# Editing a nanobody against a Mesorhizobium lipocalin-like protein

The target, a lipocalin-like domain-containing protein from Mesorhizobium: MPPGEDVPAKYVAFSGIWGGQLDGMYDGKLAVLTITRGGNVTATYAWGDVADNKPGVADGEGKIFGNTLKLRRLPNGADVSAVIQADGTLAVTYGLADRTYTGTFTKQ

The starting nanobody: EVKLVESGGGLVQPGGSLRLSCAASGFSIIMLDLAWYRQTPGKQRDLVADITDSGRTNYGDSVKGRFTISRDNTKNTVYLQMNSLKPEDTAVYYCTANLTFKSSPYPQTSSWGQGTQVTVSS

Modelled complex:
């Protein structure tokens, strides 16, 4: 999934398929499909069981602000953001209803 | 809603070729493991071939060397190229998509198409 032409290196760091666990127990995967030079992103997010949500997958759109990728709200109601870390991992925040779940995703 | 639609089946003579396609809609397949199964009446579905999200493939013994599974994530489609077809390849062919996570050996979800008939007959 290469980014488009003229994409800043700092945005290219988000490219790829990332996976991990939220709060050490709830599975997630993030695939960043396209990145524009303006930081606009298309992505796919897959979630395992989280509270009362059944597992699923959905395409999403998002935008990079500095070191943070924020997706538009997913169909299951979740708000997902990811911060690129110096060690090449993503610090992911998953907000659902009144709850916030966090985890570190690694590139696969 | 996740939807898989197979196509490309039909009637072909022994030794012939067919290419099956499975188009996914409602989601990207990029993070999914994909597979083809086949079923003859009265029998369980048998694995024909599978391909992981990283592109690693596996084949059932009876089709190895004759069939090739591939994926095109940009077209959201998985393919099965079937060469050197034999009468015993006659079956309904189903594509599947499985969501799996490294923390568990079990798929969290499994989606199945409605199937496409392949008939190999003189």
């Amino acid at each position: 999934m290469p980014p488009g032409e003229d994409v800043p290196a700092k945005y290219v760091a988000f490219s790829g398929i990332w996976g991990g666990q939220l709060d050490g127990m709830y599975d997630g995967k993030l695939a960043v499909l396209t990145i524009t030079r303006g930081g606009n992103v298309t992505a796919t997010y897959a979630w395992g069981d989280v509270a009362d949500n059944k597992p699923g997958v959905a395409d999403g759109e998002g935008k990079i602000f500095g070191n943070t990728l924020k997706l538009r709200r997913l169909p299951n109601g979740a708000d997902v953001s990811a911060v690129i870390q110096a060690d090449g991992t993503l610090a992911v925040t998953y907000g659902l209803a009144d709850r916030t779940y966090t985890g570190t995703f690694t590139k696969q | 809603e996740v939807k898989l639609v197979e196509s490309g089946g039909g009637l072909v003579q022994p030794g012939g070729s067919l290419r099956l396609s499975c188009a996914a809609s409602g989601f990207s397949i990029i993070m999914l493991d994909l597979a083809w199964y086949r079923q003859t009446p009265g029998k369980q579905r048998d694995l024909v071939a599978d391909i992981t999200d990283s592109g690693r493939t596996n084949y059932g013994d009876s089709v190895k060397g004759r069939f090739t599974i591939s994926r095109d994530n940009t077209k959201n489609t998985v393919y099965l190229q079937m060469n050197s077809l034999k009468p015993e390849d006659t079956a309904v062919y189903y594509c599947t998509a499985n969501l799996t996570f490294k923390s568990s050996p079990y798929p969290q979800t499994s989606s199945w198409g409605q199937g496409t008939q392949v008939t190999v007959s003189s």

The site lies mostly on the target's strands. Binder Met31, in CDR1, covers a largely nonpolar patch around target Ala31, Thr44 and Ala46. Binder Phe101, in CDR3, lies alongside, and binder Asp53, in CDR2, forms a salt bridge with target Lys29.

Every structure and binding outcome here is computed, not measured. Numbering is sequential along each chain and follows no antibody scheme. Each design modifies the current lead, initially the starting nanobody.

## Lys102→Glu/Ser103→Gly

In CDR3, Lys102 grazes target Gln108, and Ser103 hydrogen-bonds to target Asp27. The variant shows a predicted loss in affinity. Glu102 brushes Asp27, while Gly103 has no stable contact. Charge repulsion, the missing bond or a looser loop could each contribute.

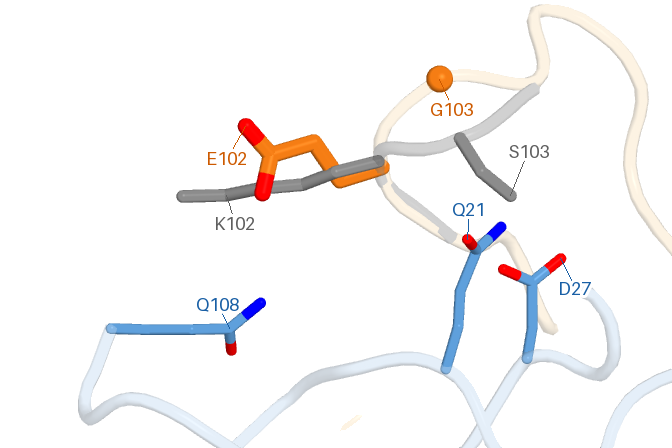
Lys102→Glu/Ser103→Gly with target Gln21, Asp27 and Gln108; old side chains are gray, new ones orange and target residues blue. In every panel, a dashed line is a polar contact in that particular model; some don't hold up in repeat predictions, and the text doesn't count them.

## Met31→Leu

Met31 rests against target Ile17, Lys29, Leu30, Ala31, Thr44, Tyr45 and Ala46. Relative to the current lead, leucine makes the predicted interaction far stronger, and the edit is kept. Leu31 gives up Ile17 and Leu30 but adds a backbone hydrogen bond to Lys29. Its shorter, less flexible side chain probably fits the patch more snugly.

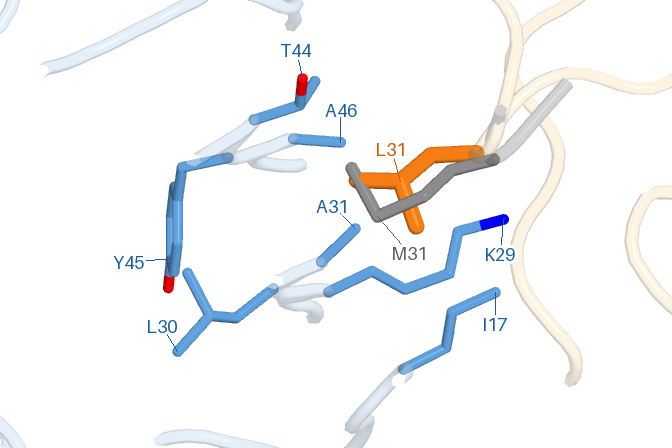
Met31→Leu with target Lys29, Ala31, Thr44 and Ala46.

## Leu31→Gln

Here glutamine replaces the leucine lying over target Ala31 and Ala46. Modelled binding is greatly diminished, and the nanobody cannot be placed reliably. Burying an amide probably costs hydrogen bonds to water that this patch cannot repay.

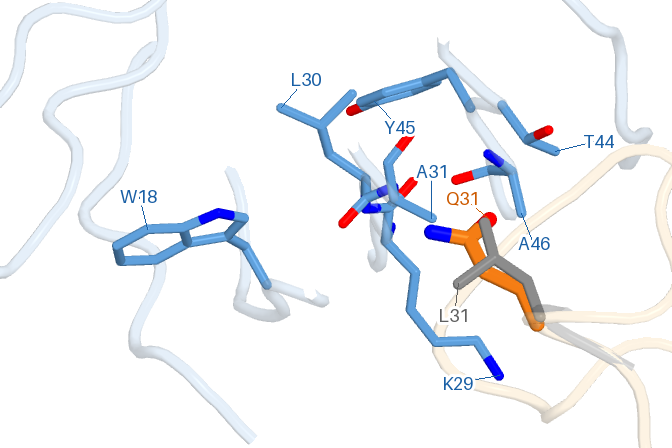
Leu31→Gln, overlaid on the current lead's pose, with target Lys29, Ala31 and Ala46.

## Leu32→Tyr/Phe101→Leu

Leu32, in CDR1, skims target Val57, while Phe101 spans target Asp27 to Lys29 and Ala46 to Gly48. This pair brings a large computed loss in affinity. No dependable pose emerges. Added bulk at 32 or the missing ring at 101 could be responsible.

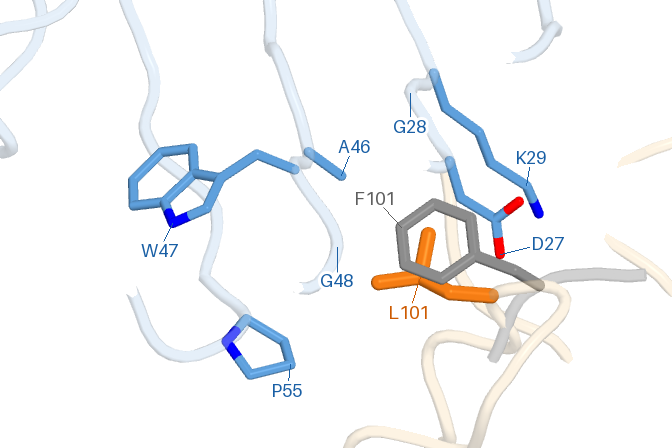
Phe101→Leu with target Gly28, Lys29, Trp47 and Gly48.

## Leu31→Ile

Leu31 contacts target Lys29, Ala31 and Thr44 to Ala46. Its isomer makes the predicted interaction weaker. Ile31 reaches target Val57 but loses Tyr45 and Lys29, including the backbone hydrogen bond. Shape seems to matter as well as hydrophobicity, since isoleucine branches closer to the backbone.

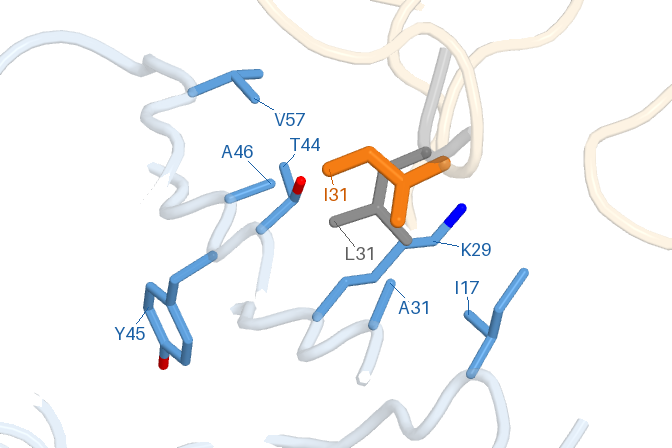
Leu31→Ile with target Lys29, Ala31, Tyr45 and Val57.

## Phe101→Asn

Here a small amide replaces the ring lying across target Gly28, Trp47, Gly48 and their neighbours. Predicted binding falls sharply. Asn101 holds no lasting contact, and the nanobody shifts. Glycines leave the target's backbone exposed, which likely suits a broad, flat ring.

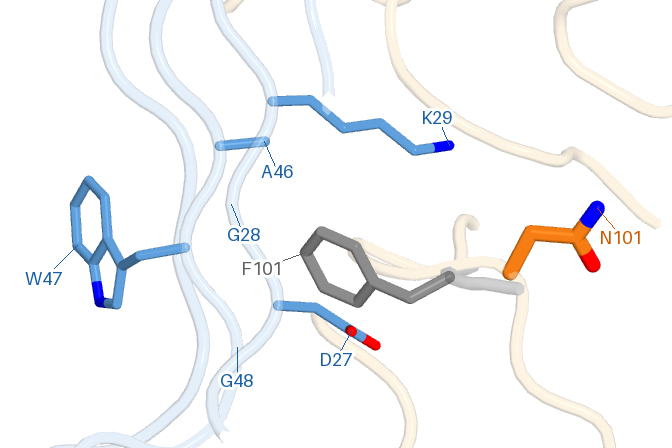
Phe101→Asn with target Gly28, Trp47 and Gly48.

## Leu31→Asn

Asparagine is close in size to the leucine covering target Ala31 and Ala46. The variant shows a large predicted loss in affinity. Its placement is uncertain, but the parallel with glutamine suggests that polarity is the problem.

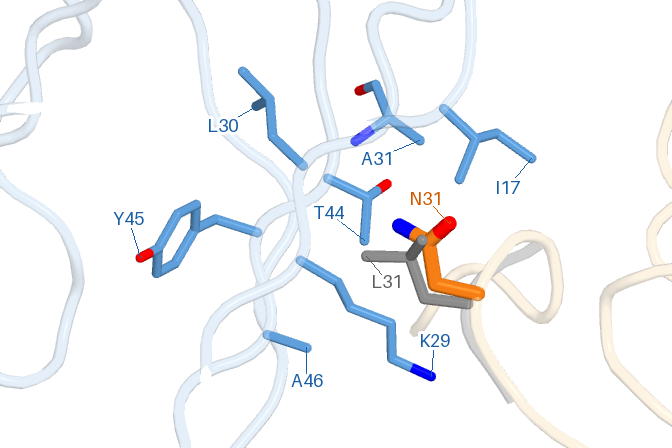
Leu31→Asn, overlaid on the current lead's pose, with target Ala31, Thr44 and Ala46.

## Leu99→Val

Leu99, in CDR3, lies against target Ala46, Gly56 and Val57. Valine makes the modelled interaction neither stronger nor weaker, so leucine stays. Val99 retains only Gly56, while binder Leu32 settles against Val57, perhaps compensating.

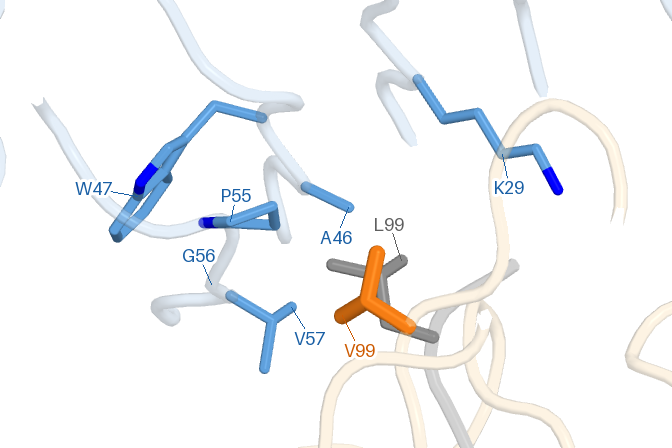
Leu99→Val with target Ala46, Gly56 and Val57.

## Leu32→Lys

Here a charge is introduced where Leu32 lightly touches target Val57. Predicted binding is greatly diminished. Lys32 still grazes Val57, but binder Phe27, Ser28 and Ile30 lose their contacts with target Val57, Asp59 and Ile17, respectively. Leu32 may therefore support the shape of CDR1.

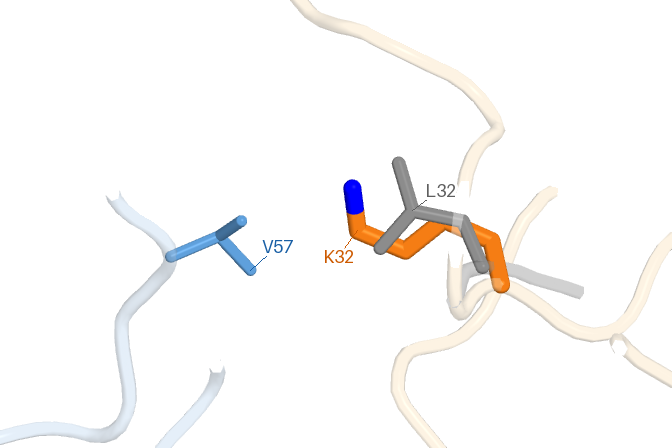
Leu32→Lys with target Val57.

## Tyr106→Arg/Thr109→Tyr

In CDR3, Tyr106 has no regular target partner, and Thr109 rests on target Pro55. Computed affinity is essentially unchanged, and neither edit is kept. Arg106 stays unengaged, while Tyr109 exchanges Pro55 for target Val57, apparently an even trade.

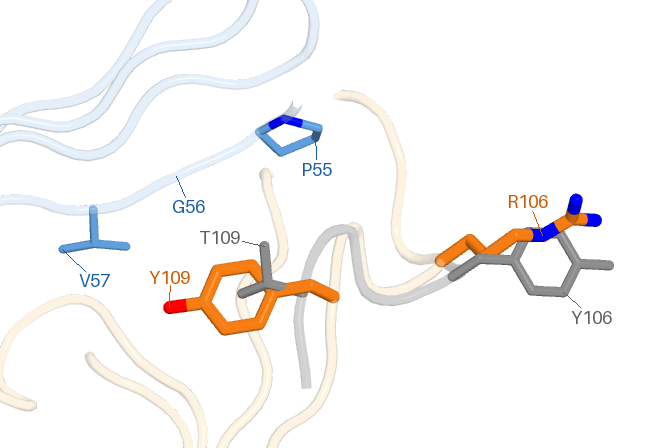
Tyr106→Arg/Thr109→Tyr with target Pro55, Gly56 and Val57.

## Thr109→Phe

The threonine beside target Pro55 now changes alone. The predicted interaction is about as strong as before, so the current lead stands. Phe109 spreads over target Pro55, Gly56 and Val57, showing that wider contact need not improve a design.

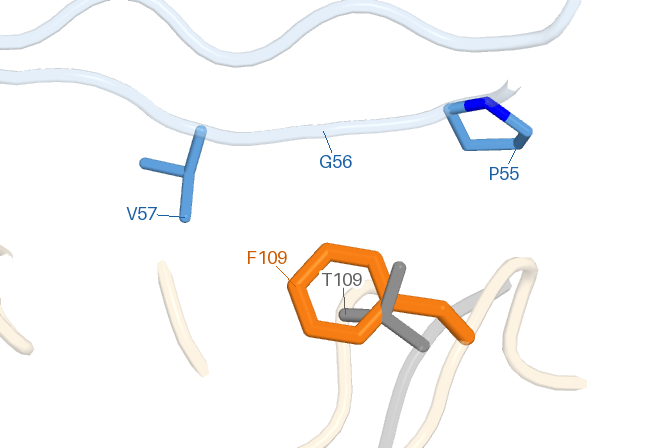
Thr109→Phe with target Pro55, Gly56 and Val57.

## Leu32→Trp/Ser103→Gly

Leu32 brushes target Val57, and Ser103 bonds to target Asp27. Replacing both greatly diminishes modelled binding. Trp32 presses on Val57 and binder Tyr106 reaches target Gly48, but the Asp27 bond disappears, as does the bond from binder Ser28 to target Asp59. CDR1 may again be distorted, though either edit could contribute.

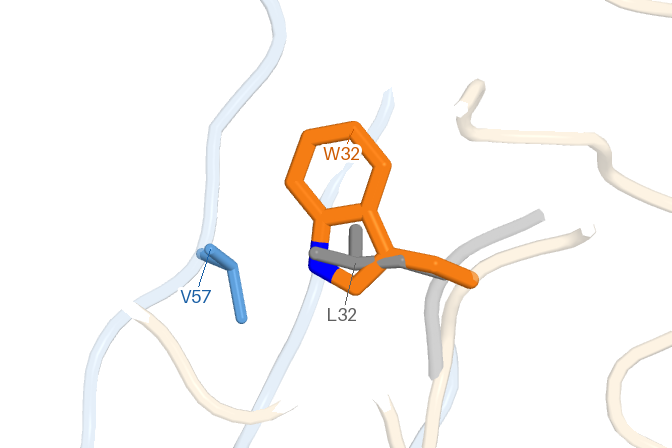
Leu32→Trp with target Val57.

## Leu31→Phe/Asp53→Gln

Leu31 occupies the nonpolar patch, and Asp53 pairs with target Lys29. The variant shows a large predicted loss in affinity. Phe31 remains on the patch, and Gln53 hydrogen-bonds to Lys29, but binder Ile30 loses target Leu33 and binder Phe101 loses target Gly28. Crowding by the ring and removal of the salt bridge are both plausible causes.

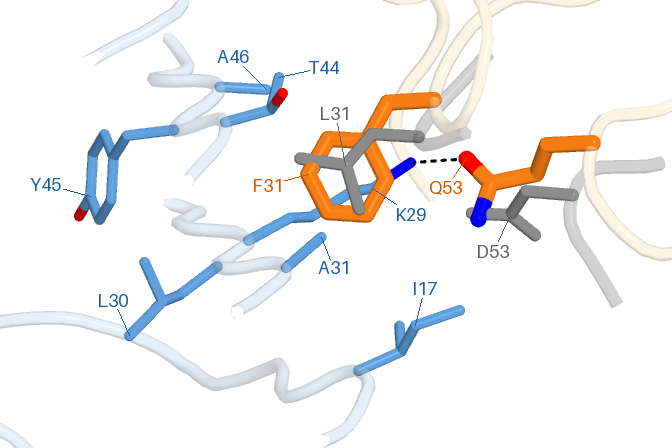
Leu31→Phe/Asp53→Gln with target Lys29, Ala31 and Ala46.

## Ser28→Thr/Thr109→Leu

Ser28, in CDR1, makes a backbone hydrogen bond to target Asp59, while Thr109 meets target Pro55. The edits make the predicted interaction stronger, and both are carried forward. Thr28 adds a side-chain bond to Asp59 and contacts target Leu33 and Thr44, whereas Leu109 only skims Pro55 to Val57. Better CDR1 anchoring is possible, but neither edit is tested alone.

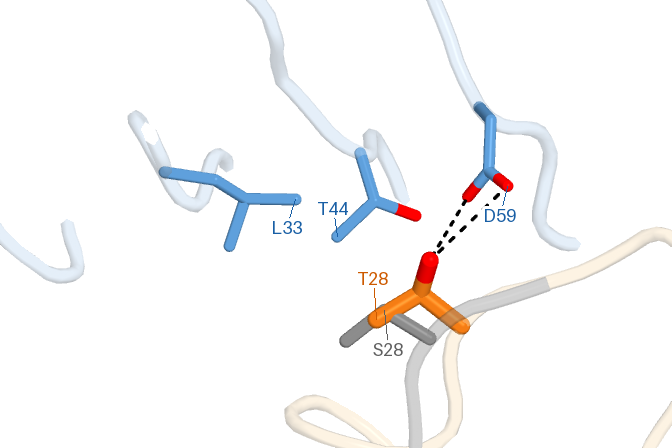
Ser28→Thr with target Leu33, Thr44 and Asp59.

## Leu31→Asp/Leu99→Tyr

In the current lead, Leu31 covers the patch around target Ala31, and Leu99 meets target Pro55 and Gly56. Predicted binding is much reduced by the pair, and no trustworthy pose results. Burying a charge at 31 is probably costly, although tyrosine may also interfere.

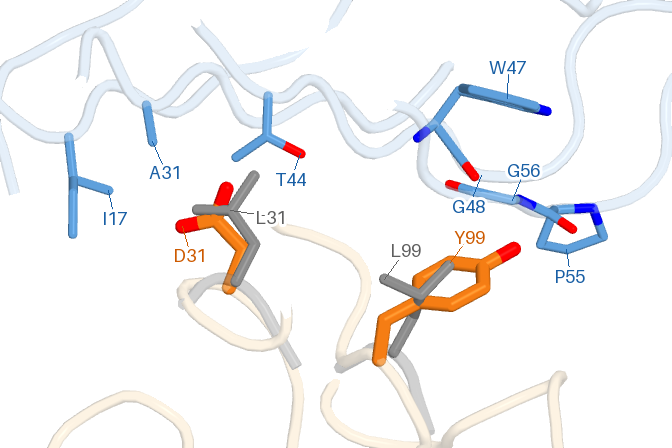
Leu31→Asp/Leu99→Tyr, overlaid on the current lead's pose, with target Ala31, Thr44, Pro55 and Gly56.

## Thr100→Pro

Thr100, in CDR3, forms a backbone hydrogen bond with target Lys29. The variant shows a predicted gain in affinity and becomes the current lead. Pro100 trades that bond for packing against Lys29, and binder Leu31 picks up target Leu30. Proline restricts the backbone, which may steady the loop beside binder Phe101.

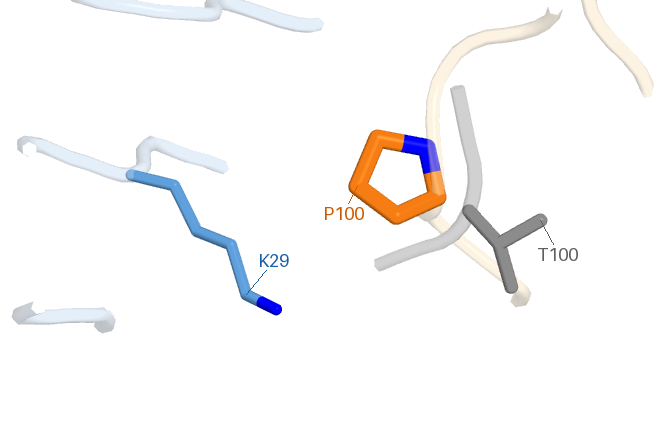
Thr100→Pro with target Lys29.

## Thr28→Ser/Leu109→Tyr

Thr28 touches target Thr44 and bonds to Asp59, while Leu109 grazes target Gly56 and Val57. These edits weaken the modelled interaction. Ser28 keeps only the backbone bond, and Tyr109 scarcely reaches Val57. Binder Ser103 loses target Asp27, and binder Tyr106 loses target Gly48 and Pro55, so the cost may arise in either loop.

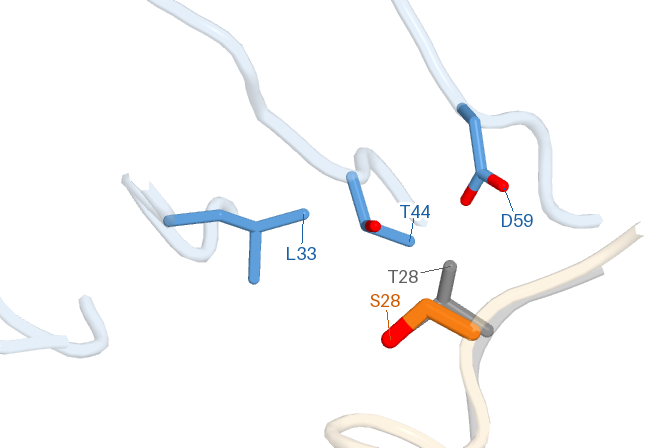
Thr28→Ser with target Leu33, Thr44 and Asp59.

## Thr28→Ser/Ser54→Asp

Here Thr28, against target Thr44 and Asp59, changes together with Ser54, a CDR2 residue without a persistent target contact. Predicted binding is essentially unaffected, and the current lead stays. Asp54 remains unengaged, while Ser28 this time preserves threonine's contacts, suggesting that the methyl group is not essential.

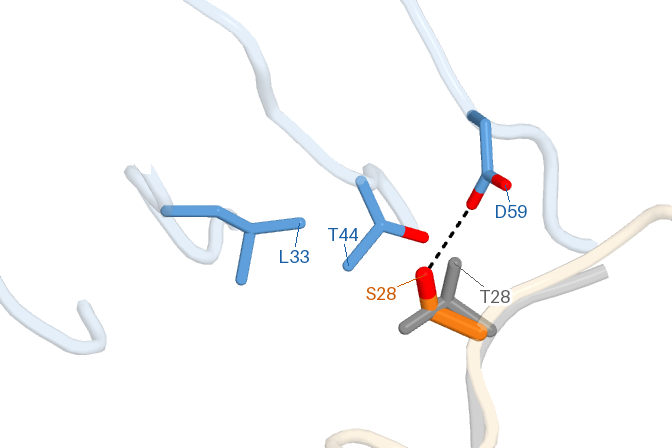
Thr28→Ser with target Leu33, Thr44 and Asp59.

## The resulting design and what the target wants

The best design carries Ser28→Thr/Met31→Leu/Thr100→Pro/Thr109→Leu. Its interface is modelled with confidence, and it is predicted to bind far better than the start.

Its sequence: EVKLVESGGGLVQPGGSLRLSCAASGFTIILLDLAWYRQTPGKQRDLVADITDSGRTNYGDSVKGRFTISRDNTKNTVYLQMNSLKPEDTAVYYCTANLPFKSSPYPQLSSWGQGTQVTVSS

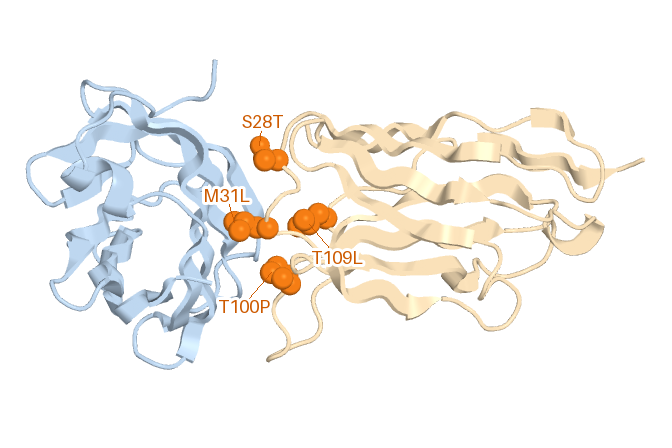
The final complex, with the target pale blue, the binder pale orange and side chains that differ from the start as orange spheres.

The predictions favor an interface built on binder positions 31 and 101: leucine on the patch around target Ala31 and Ala46, and phenylalanine across target Gly28 and Gly48. They also favor proline at 100 and leucine at 32, probably for loop shape.

Around this core, the best model keeps polar partners: a small hydroxyl side chain at 28 for target Asp59, Asp53 for target Lys29, and Ser103 for target Asp27. Binder Phe27 and Ile30 add nonpolar packing, and binder Tyr106 now contacts target Gly48 and Pro55 and bonds to the backbone of Asp49. Position 99 tolerates valine, while aromatic rings at 109 bring no predicted benefit.

The predictions argue against polar residues, isoleucine or methionine at 31, a small polar residue at 101, and lysine at 32. Aromatic rings at 31 or 32 and glycine at 103 also look unfavorable, though that evidence comes only from paired edits.